Residue swaps in a nanobody designed against DinB

The target is damage-inducible protein DinB from Pseudomonadota.

Target sequence: MLTRYNAWANHRLFNLLASLPPGEPSAKRVTGFGSMVNTLNHAYVVDIIWKAHLESRPHGFTSRITEVEPLLPELREAQTAVDRWYIDYALMLTEQAHDEAIPFKFVDGGAGIMTRGEMLLHVVNHKTYHRGYVADLLYQIGSRPPVMDLPVFLRDGERRA

Starting nanobody, numbered sequentially rather than by an antibody scheme: QVQLVESGGGLVQAGDSLRVSCAGSGFDFSVDPMGWFRQAPGKEREFVASILGIFIKKYADSVRGRFTISRDNAESMMYLQMNSLKPEDTAVYYCAALVFIPRPGGPGRVERYWGQGTQVTVSS

Co-folded model of the target and the binder:
Amino acid sequence: MLTRYNAWANHRLFNLLASLPPGEPSAKRVTGFGSMVNTLNHAYVVDIIWKAHLESRPHGFTSRITEVEPLLPELREAQTAVDRWYIDYALMLTEQAHDEAIPFKFVDGGAGIMTRGEMLLHVVNHKTYHRGYVADLLYQIGSRPPVMDLPVFLRDGERRA
Amino acid sequence: QVQLVESGGGLVQAGDSLRVSCAGSGFDFSVDPMGWFRQAPGKEREFVASILGIFIKKYADSVRGRFTISRDNAESMMYLQMNSLKPEDTAVYYCAALVFIPRPGGPGRVERYWGQGTQVTVSS
């Protein structure tokens, strides 16, 4: 359910960003990651890092952001694909596999252990956090962000399907 | 069946450019990491470049600024554009992928796949 919510929220946000004047999503802002696109790019990189942890393989990142900021259409395509992967991955897990504790290393090299369920929750929670920053940047330019609340997803998407 | 097939190798002169290609099939080209490795005679296979998604790229220091990795998801192709070639770039170039394989009742697993390689020869 949460991975489907996450994809739904991302889809709505990217649709709005695609409707803005060209260059507006990439425009420099006073914010932690410099632009709307780079904020979502950071969140995408985190999704890819945790995908690698779930797959028990190295991810190769030394940072949680890319050297070059992607174009909005590139990031949208990439986020859509990884959101589908997370939906499919979560769907195939048994309750036992979901609750299994998996060792991993943080990007800084520190050791960690989390269940697959906790990793999936982290991905959704972290994305929600950064979608909030982008929503605030939209308000600052006089745009209204889309409604991305979980109860709206449950009313209009999950329960109507 | 995951398959990777390289093409585009050949003999070129130092300073020339060459593009090698990798055709992939049997997996989701857009989410699985892919890359290029090379093996010169008498040496171990070494990393050249990798791509994840369409814009996350890494390069070995020896090729940075000269080589460009790219992909075309619609055609299921990955490319390595090699510019300013040097004799030391002479090697068999391999494409590789780390492919997530779903498993019924389990979490799935990642498997590594290699192509057959394509020869690149740079004469001085």
């Amino acid at each position: 359910m949460l991975t489907r919510y996450n994809a739904w929220a991302n889809h709505r946000l990217f649709n709005l960003l695609a409707s803005l004047p060209p260059g507006e999503p990439s425009a420099k802002r006073v914010t932690g990651f410099g632009s709307m696109v780079n904020t979502l790019n950071h969140a995408y990189v985190v999704d890819i890092i945790w995908k690698a942890h779930l797959e028990s393989r190295p991810h190769g990142f030394t940072s949680r952001i890319t050297e070059v900021e992607p174009l909005l259409p590139e990031l949208r395509e990439a986020q859509t694909a990884v959101d589908r992967w997370y939906i499919d991955y979560a769907l195939m897990l048994t309750e036992q596999a979901h609750d299994e504790a998996i060792p991993f290393k943080f990007v800084d090299g520190g050791a960690g252990i989390m269940t697959r369920g906790e990793m999936l929750l982290h991905v959704v929670n972290h994305k929600t956090y950064h979608r909030g920053y982008v929503a605030d940047l939209l308000y600052q330019i006089g745009s209204r962000p889309p409604v991305m609340d979980l109860p709206v997803f449950l009313r209009d998407g999950e329960r109507r399907a | 069946q995951v398959q990777l097939v390289e093409s585009g190798g050949g003999l070129v002169q130092a300073g020339d450019s060459l593009r090698v290609s990798c055709a992939g099939s049997g997996f989701d080209f857009s989410v699985d990491p892919m890359g290029w490795f090379r093996q010169a005679p008498g040496k171990e296979r070494e990393f050249v470049a990798s791509i994840l998604g369409i814009f996350i790229k890494k390069y070995a220091d020896s090729v940075r600024g000269r080589f460009t990795i790219s992909r075309d998801n619609a055609e299921s192709m990955m490319y390595l554009q090699m510019n300013s070639l040097k004799p030391e770039d002479t090697a068999v170039y391999y494409c590789a992928a780390l492919v997530f394989i779903p498993r019924p009742g389990g979490p799935g697993r990642v498997e590594r796949y290699w192509g057959q390689g394509t020869q690149v020869t740079v004469s001085s």

All structures and binding effects described here are predicted by computation, not measured.

The first variant is P102->F/V110->T, in the binder's CDR3. P102 only grazes target M92, while V110 rests against target E55 and R57. The pair is predicted to be favorable for binding and becomes the current lead. F102 lies against target W85, D88, Y89 and M92, and T110 hydrogen-bonds to E55 while staying against R57. The ring probably covers a largely nonpolar helical patch and the hydroxyl suits the carboxylate, but their contributions are not separated.

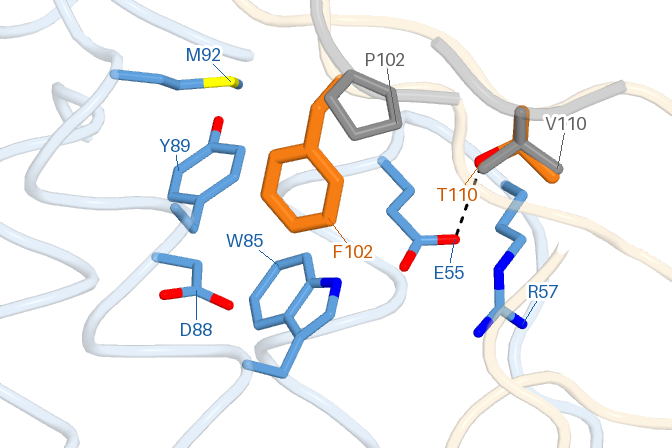
P102->F/V110->T beside target E55, R57, W85, D88, Y89 and M92, with old side chains gray, new ones orange and target residues blue. Throughout, dashed lines are the polar contacts of just the one model drawn; the text goes by what most predictions agree on, which may be fewer bonds.

P107->A replaces a CDR3 proline that leans on target R116. Compared with the current lead, it gives about equivalent predicted binding and is not kept. A107 has no persistent target contact, suggesting that the contact with R116 contributes little.

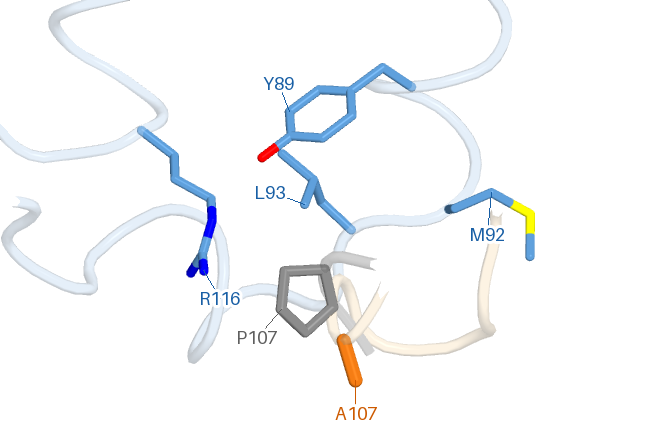
P107->A beside target Y89, M92, L93 and R116.

F100->G removes a CDR3 ring seated against target E55, W85 and Y89. With this swap, the binder is expected to bind far worse. No reliable bound arrangement emerges. The ring is probably an anchor on the target's aromatic patch, though glycine may also loosen the loop.

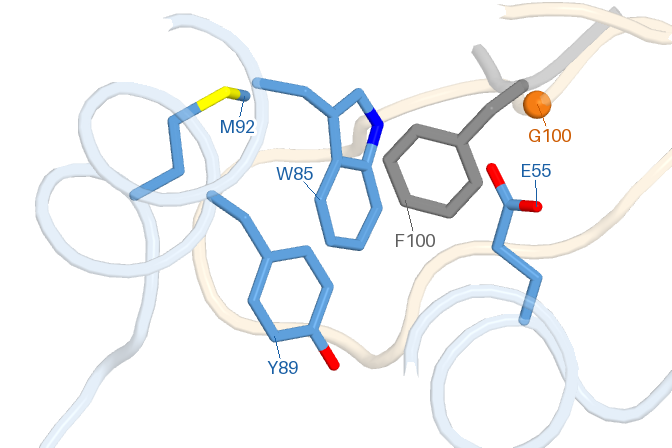
F100->G beside target E55, W85, Y89 and M92.

L98->D changes a CDR3 leucine that just brushes target R57. It is predicted to be unfavorable for binding. D98 makes no lasting contact, and CDR2 loses the contacts of F55 with target L75, I56 with target T66 and K58 with target G60. These distant losses suggest that leucine helps position the binding loops.

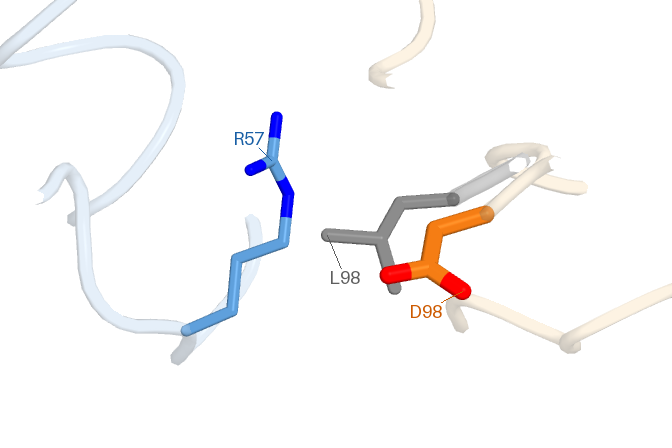
L98->D beside target R57.

D28->E lengthens a CDR1 side chain in marginal contact with target R84. Modelled binding is about equal to that of the current lead, which stays in place. E28 finds no stable partner, consistent with a peripheral position that accepts either acid.

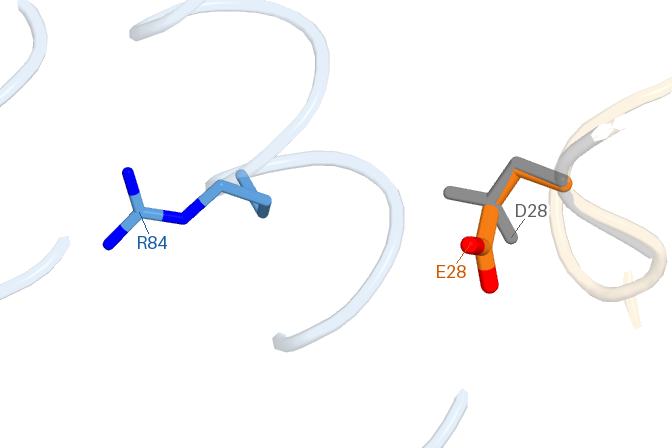
D28->E beside target R84.

K58->N/F102->P alters a CDR2 lysine hydrogen-bonded to the backbone of target G60 and removes the ring lying on target W85, D88, Y89 and M92. The binder is expected to bind much worse. N58 and P102 scarcely reach G60 and M92, respectively. Binder F55 also leaves target E74, and T110 loses its bond to target E55. Uncovering the aromatic patch is a likely cause, in line with the first variant, although the lysine swap may share the blame.

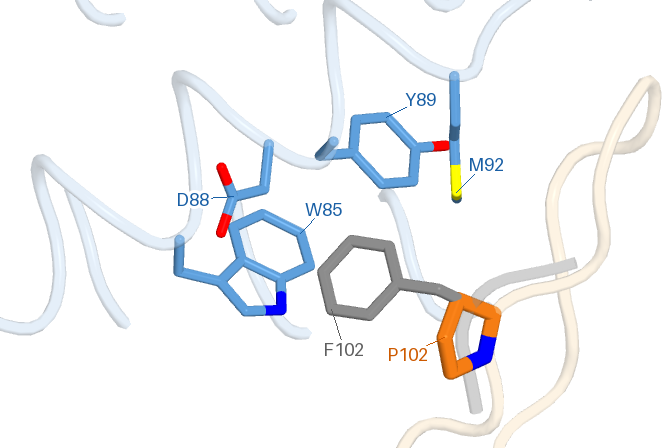
F102->P beside target W85, D88, Y89 and M92.

G53->R/K58->R puts arginines into CDR2, where G53 lightly touches target Y44 and K58 bonds to the backbone of target G60. The pair is predicted to be strongly unfavorable for binding. The binder cannot be placed with confidence. There may be no room for arginine at position 53, but neither swap is tested alone.

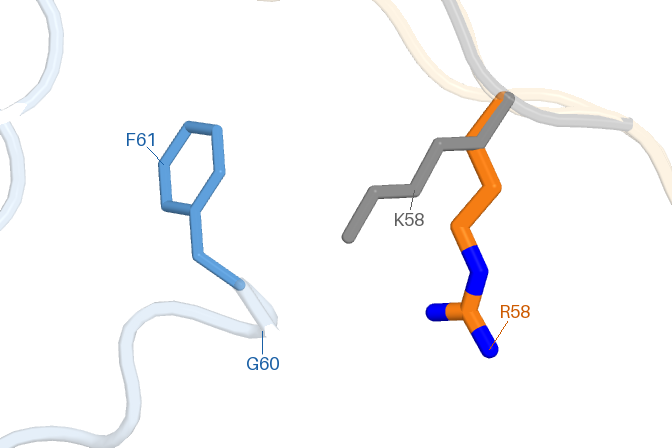
K58->R, overlaid on the current lead's pose, beside target G60 and F61.

L98->S/P107->I changes the CDR3 residues that skim target R57 and rest on target R116, respectively. Relative to the current lead, it produces looser predicted binding. S98 makes no regular contact, I107 only grazes R116, and binder T110 loses its bond to target E55. Since aspartate at 98 also hurts and alanine at 107 is tolerated, losing leucine is the likelier cause, though isoleucine could contribute.

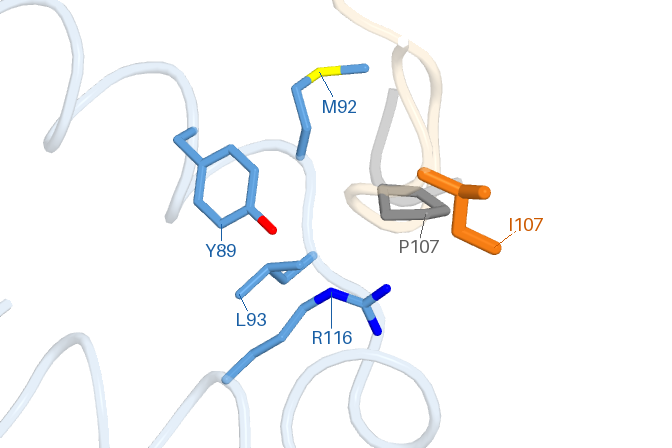
P107->I beside target Y89, M92, L93 and R116.

I56->S/G108->I replaces a CDR2 isoleucine nestled against target Y44, F61 and T66, along with a CDR3 glycine that has no consistent target contact. This variant is expected to bind far worse. Its bound position is uncertain. Serine probably gives up useful nonpolar packing, while a branched side chain at 108 could distort the loop.

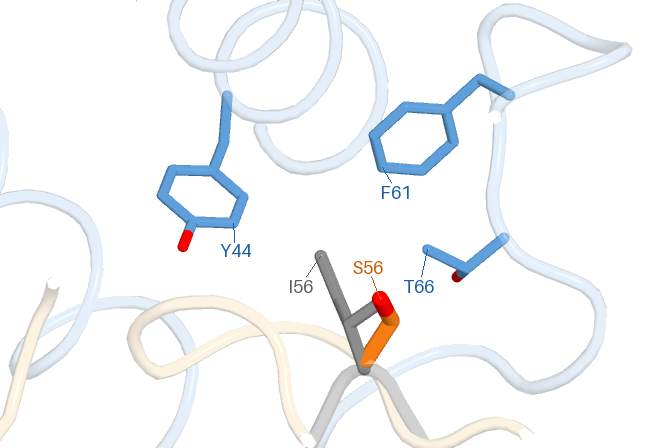
I56->S, overlaid on the current lead's pose, beside target Y44, F61 and T66.

D32->W replaces a CDR1 aspartate that forms a salt bridge with target K51 and sits near the like charge of target E55. The swap is computed to be highly unfavorable for binding. No dependable model of the complex results. Tryptophan removes the charge pairing and may also be too bulky for this site.

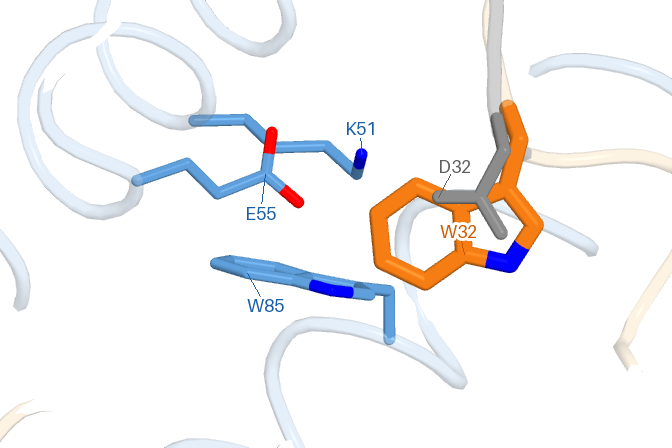
D32->W beside target K51, E55 and W85.

P107->W/T110->Q enlarges CDR3 residues: P107 contacts target R116, and T110 bonds to target E55 and lies against R57. Predicted binding is much looser than for the current lead. No trustworthy placement is found. Tryptophan may crowd the target, or the longer glutamine may miss the geometry of the threonine's hydrogen bond.

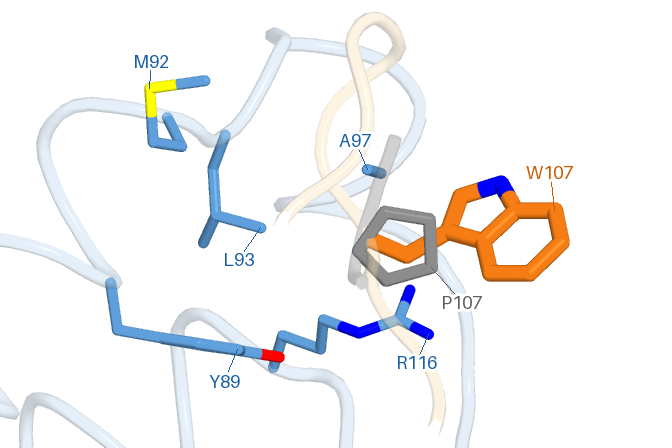
P107->W beside target Y89, M92, L93, A97 and R116.

L52->M/I56->M changes CDR2, where L52 touches target I48 and I56 touches target Y44, F61 and T66. The binder is expected to bind about the same, and the swaps are not kept. M52 meets target I48, H59 and F61, and M56 meets target V45, I48 and F61. Meanwhile, binder F55 leaves target E74, and binder N73 loses a hydrogen bond to target E77. This surface seems to accept other nonpolar side chains of similar size, with gains offsetting losses.

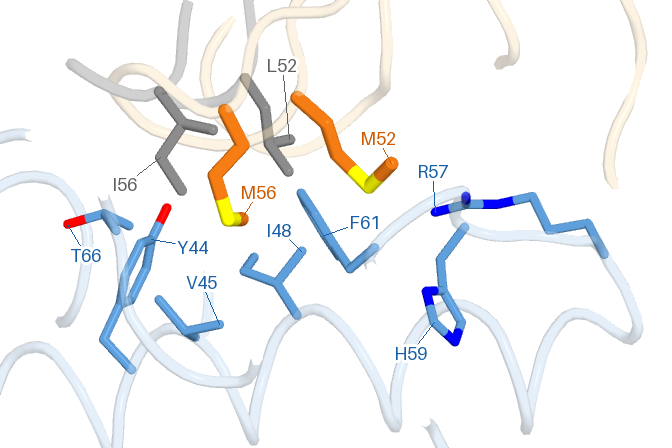
L52->M/I56->M beside target Y44, V45, I48, H59, F61 and T66.

F100->Y adds a hydroxyl to the CDR3 ring that sits against target E55, W85 and Y89. It is predicted to be favorable for binding and joins the current lead. Y100 keeps the same partners. Binder G106 gains a backbone-to-backbone hydrogen bond with target M92, while T110 comes away from target R57. No hydrogen bond from the new hydroxyl to the target appears, so the benefit may come from a small adjustment of the loop.

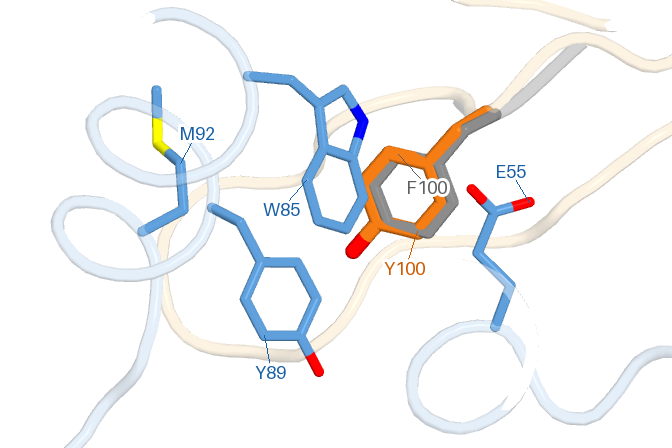
F100->Y beside target E55, W85, Y89 and M92.

F55->D/G105->L replaces a CDR2 ring lodged among target Y44, P70, E74, L75 and A78, and a CDR3 glycine whose backbone bonds to that of target M92. Against the current lead, it produces far looser computed binding. The complex cannot be modelled confidently. Aspartate would bring a negative charge into a mostly nonpolar site beside E74, and leucine may strain the loop; either could explain the loss.

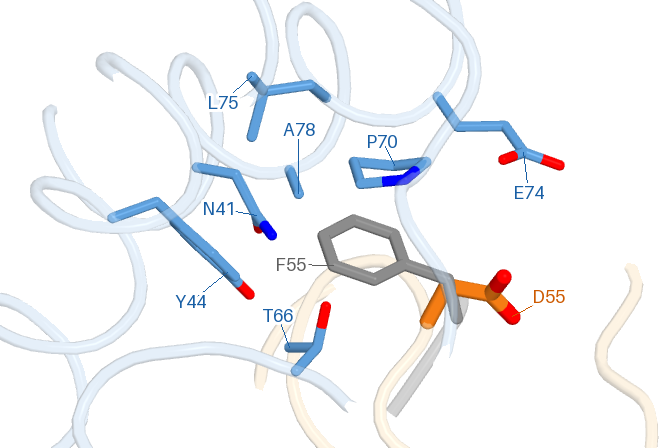
F55->D, overlaid on the current lead's pose, beside target Y44, P70, E74, L75 and A78.

S30->N/I54->T changes a CDR1 serine that scarcely reaches target A81 and a CDR2 isoleucine resting on target E74. With both swaps, the binder is expected to bind better, and they are carried forward. N30 hydrogen-bonds to target E77 and fits against E77, A78 and A81, while T54 hydrogen-bonds to E74. Binder V31 trades packing against target K51 for V82, and I56 regains target Y44. Binder D32 loses both its salt bridge to K51 and its closeness to target E55. Neutral hydrogen-bond donors probably suit this acidic stretch of helix, though neither swap can be credited alone.

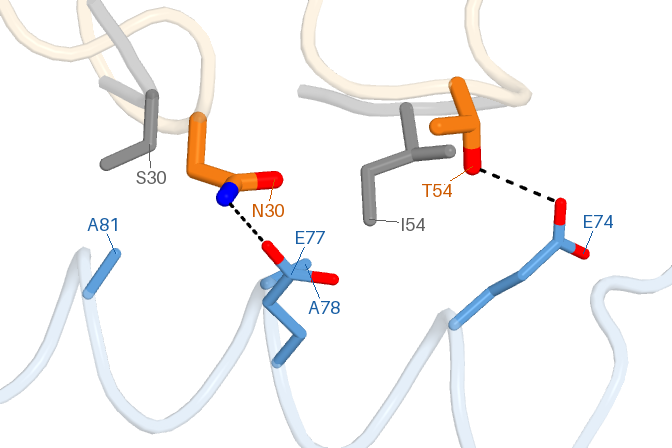
S30->N/I54->T beside target E74, E77, A78 and A81.

The best design overall carries S30->N/I54->T/F100->Y/P102->F/V110->T. It is predicted to bind far better than the starting nanobody, and its interface is modelled with confidence.

Final sequence: QVQLVESGGGLVQAGDSLRVSCAGSGFDFNVDPMGWFRQAPGKEREFVASILGTFIKKYADSVRGRFTISRDNAESMMYLQMNSLKPEDTAVYYCAALVYIFRPGGPGRTERYWGQGTQVTVSS

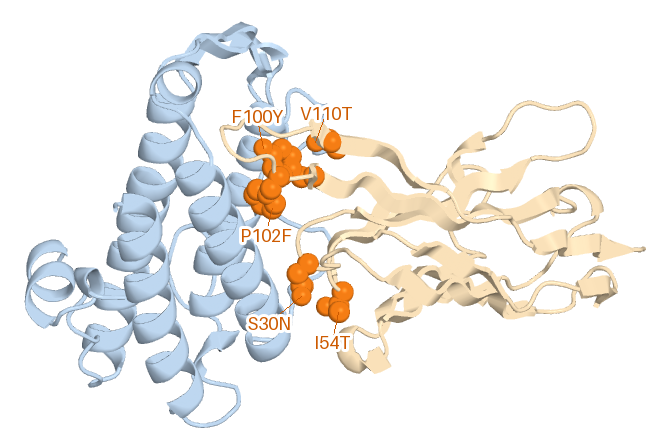
The final complex, with the target pale blue, the binder pale orange and side chains that differ from the start as orange spheres.

The predictions favor a binder with aromatic rings at positions 100 and 102 over target W85 and Y89, with tyrosine preferred to phenylalanine at 100. In CDR2 they favor nonpolar side chains at 52, 55 and 56, covering target Y44, I48, F61 and L75. Around these patches, small neutral donors at 30, 54 and 110 pair with target E77, E74 and E55, respectively, and glycines 105 and 106 bond to the backbone of target M92. Much of this evidence comes from paired swaps, so individual contributions remain uncertain. Glutamate at 28 and alanine at 107 make little difference. The predictions argue against removing the ring at 100, making L98 polar or placing tryptophan at 32. Less directly, they also discourage polar residues at 55 and 56 and bulky replacements for glycines 53, 105 and 108.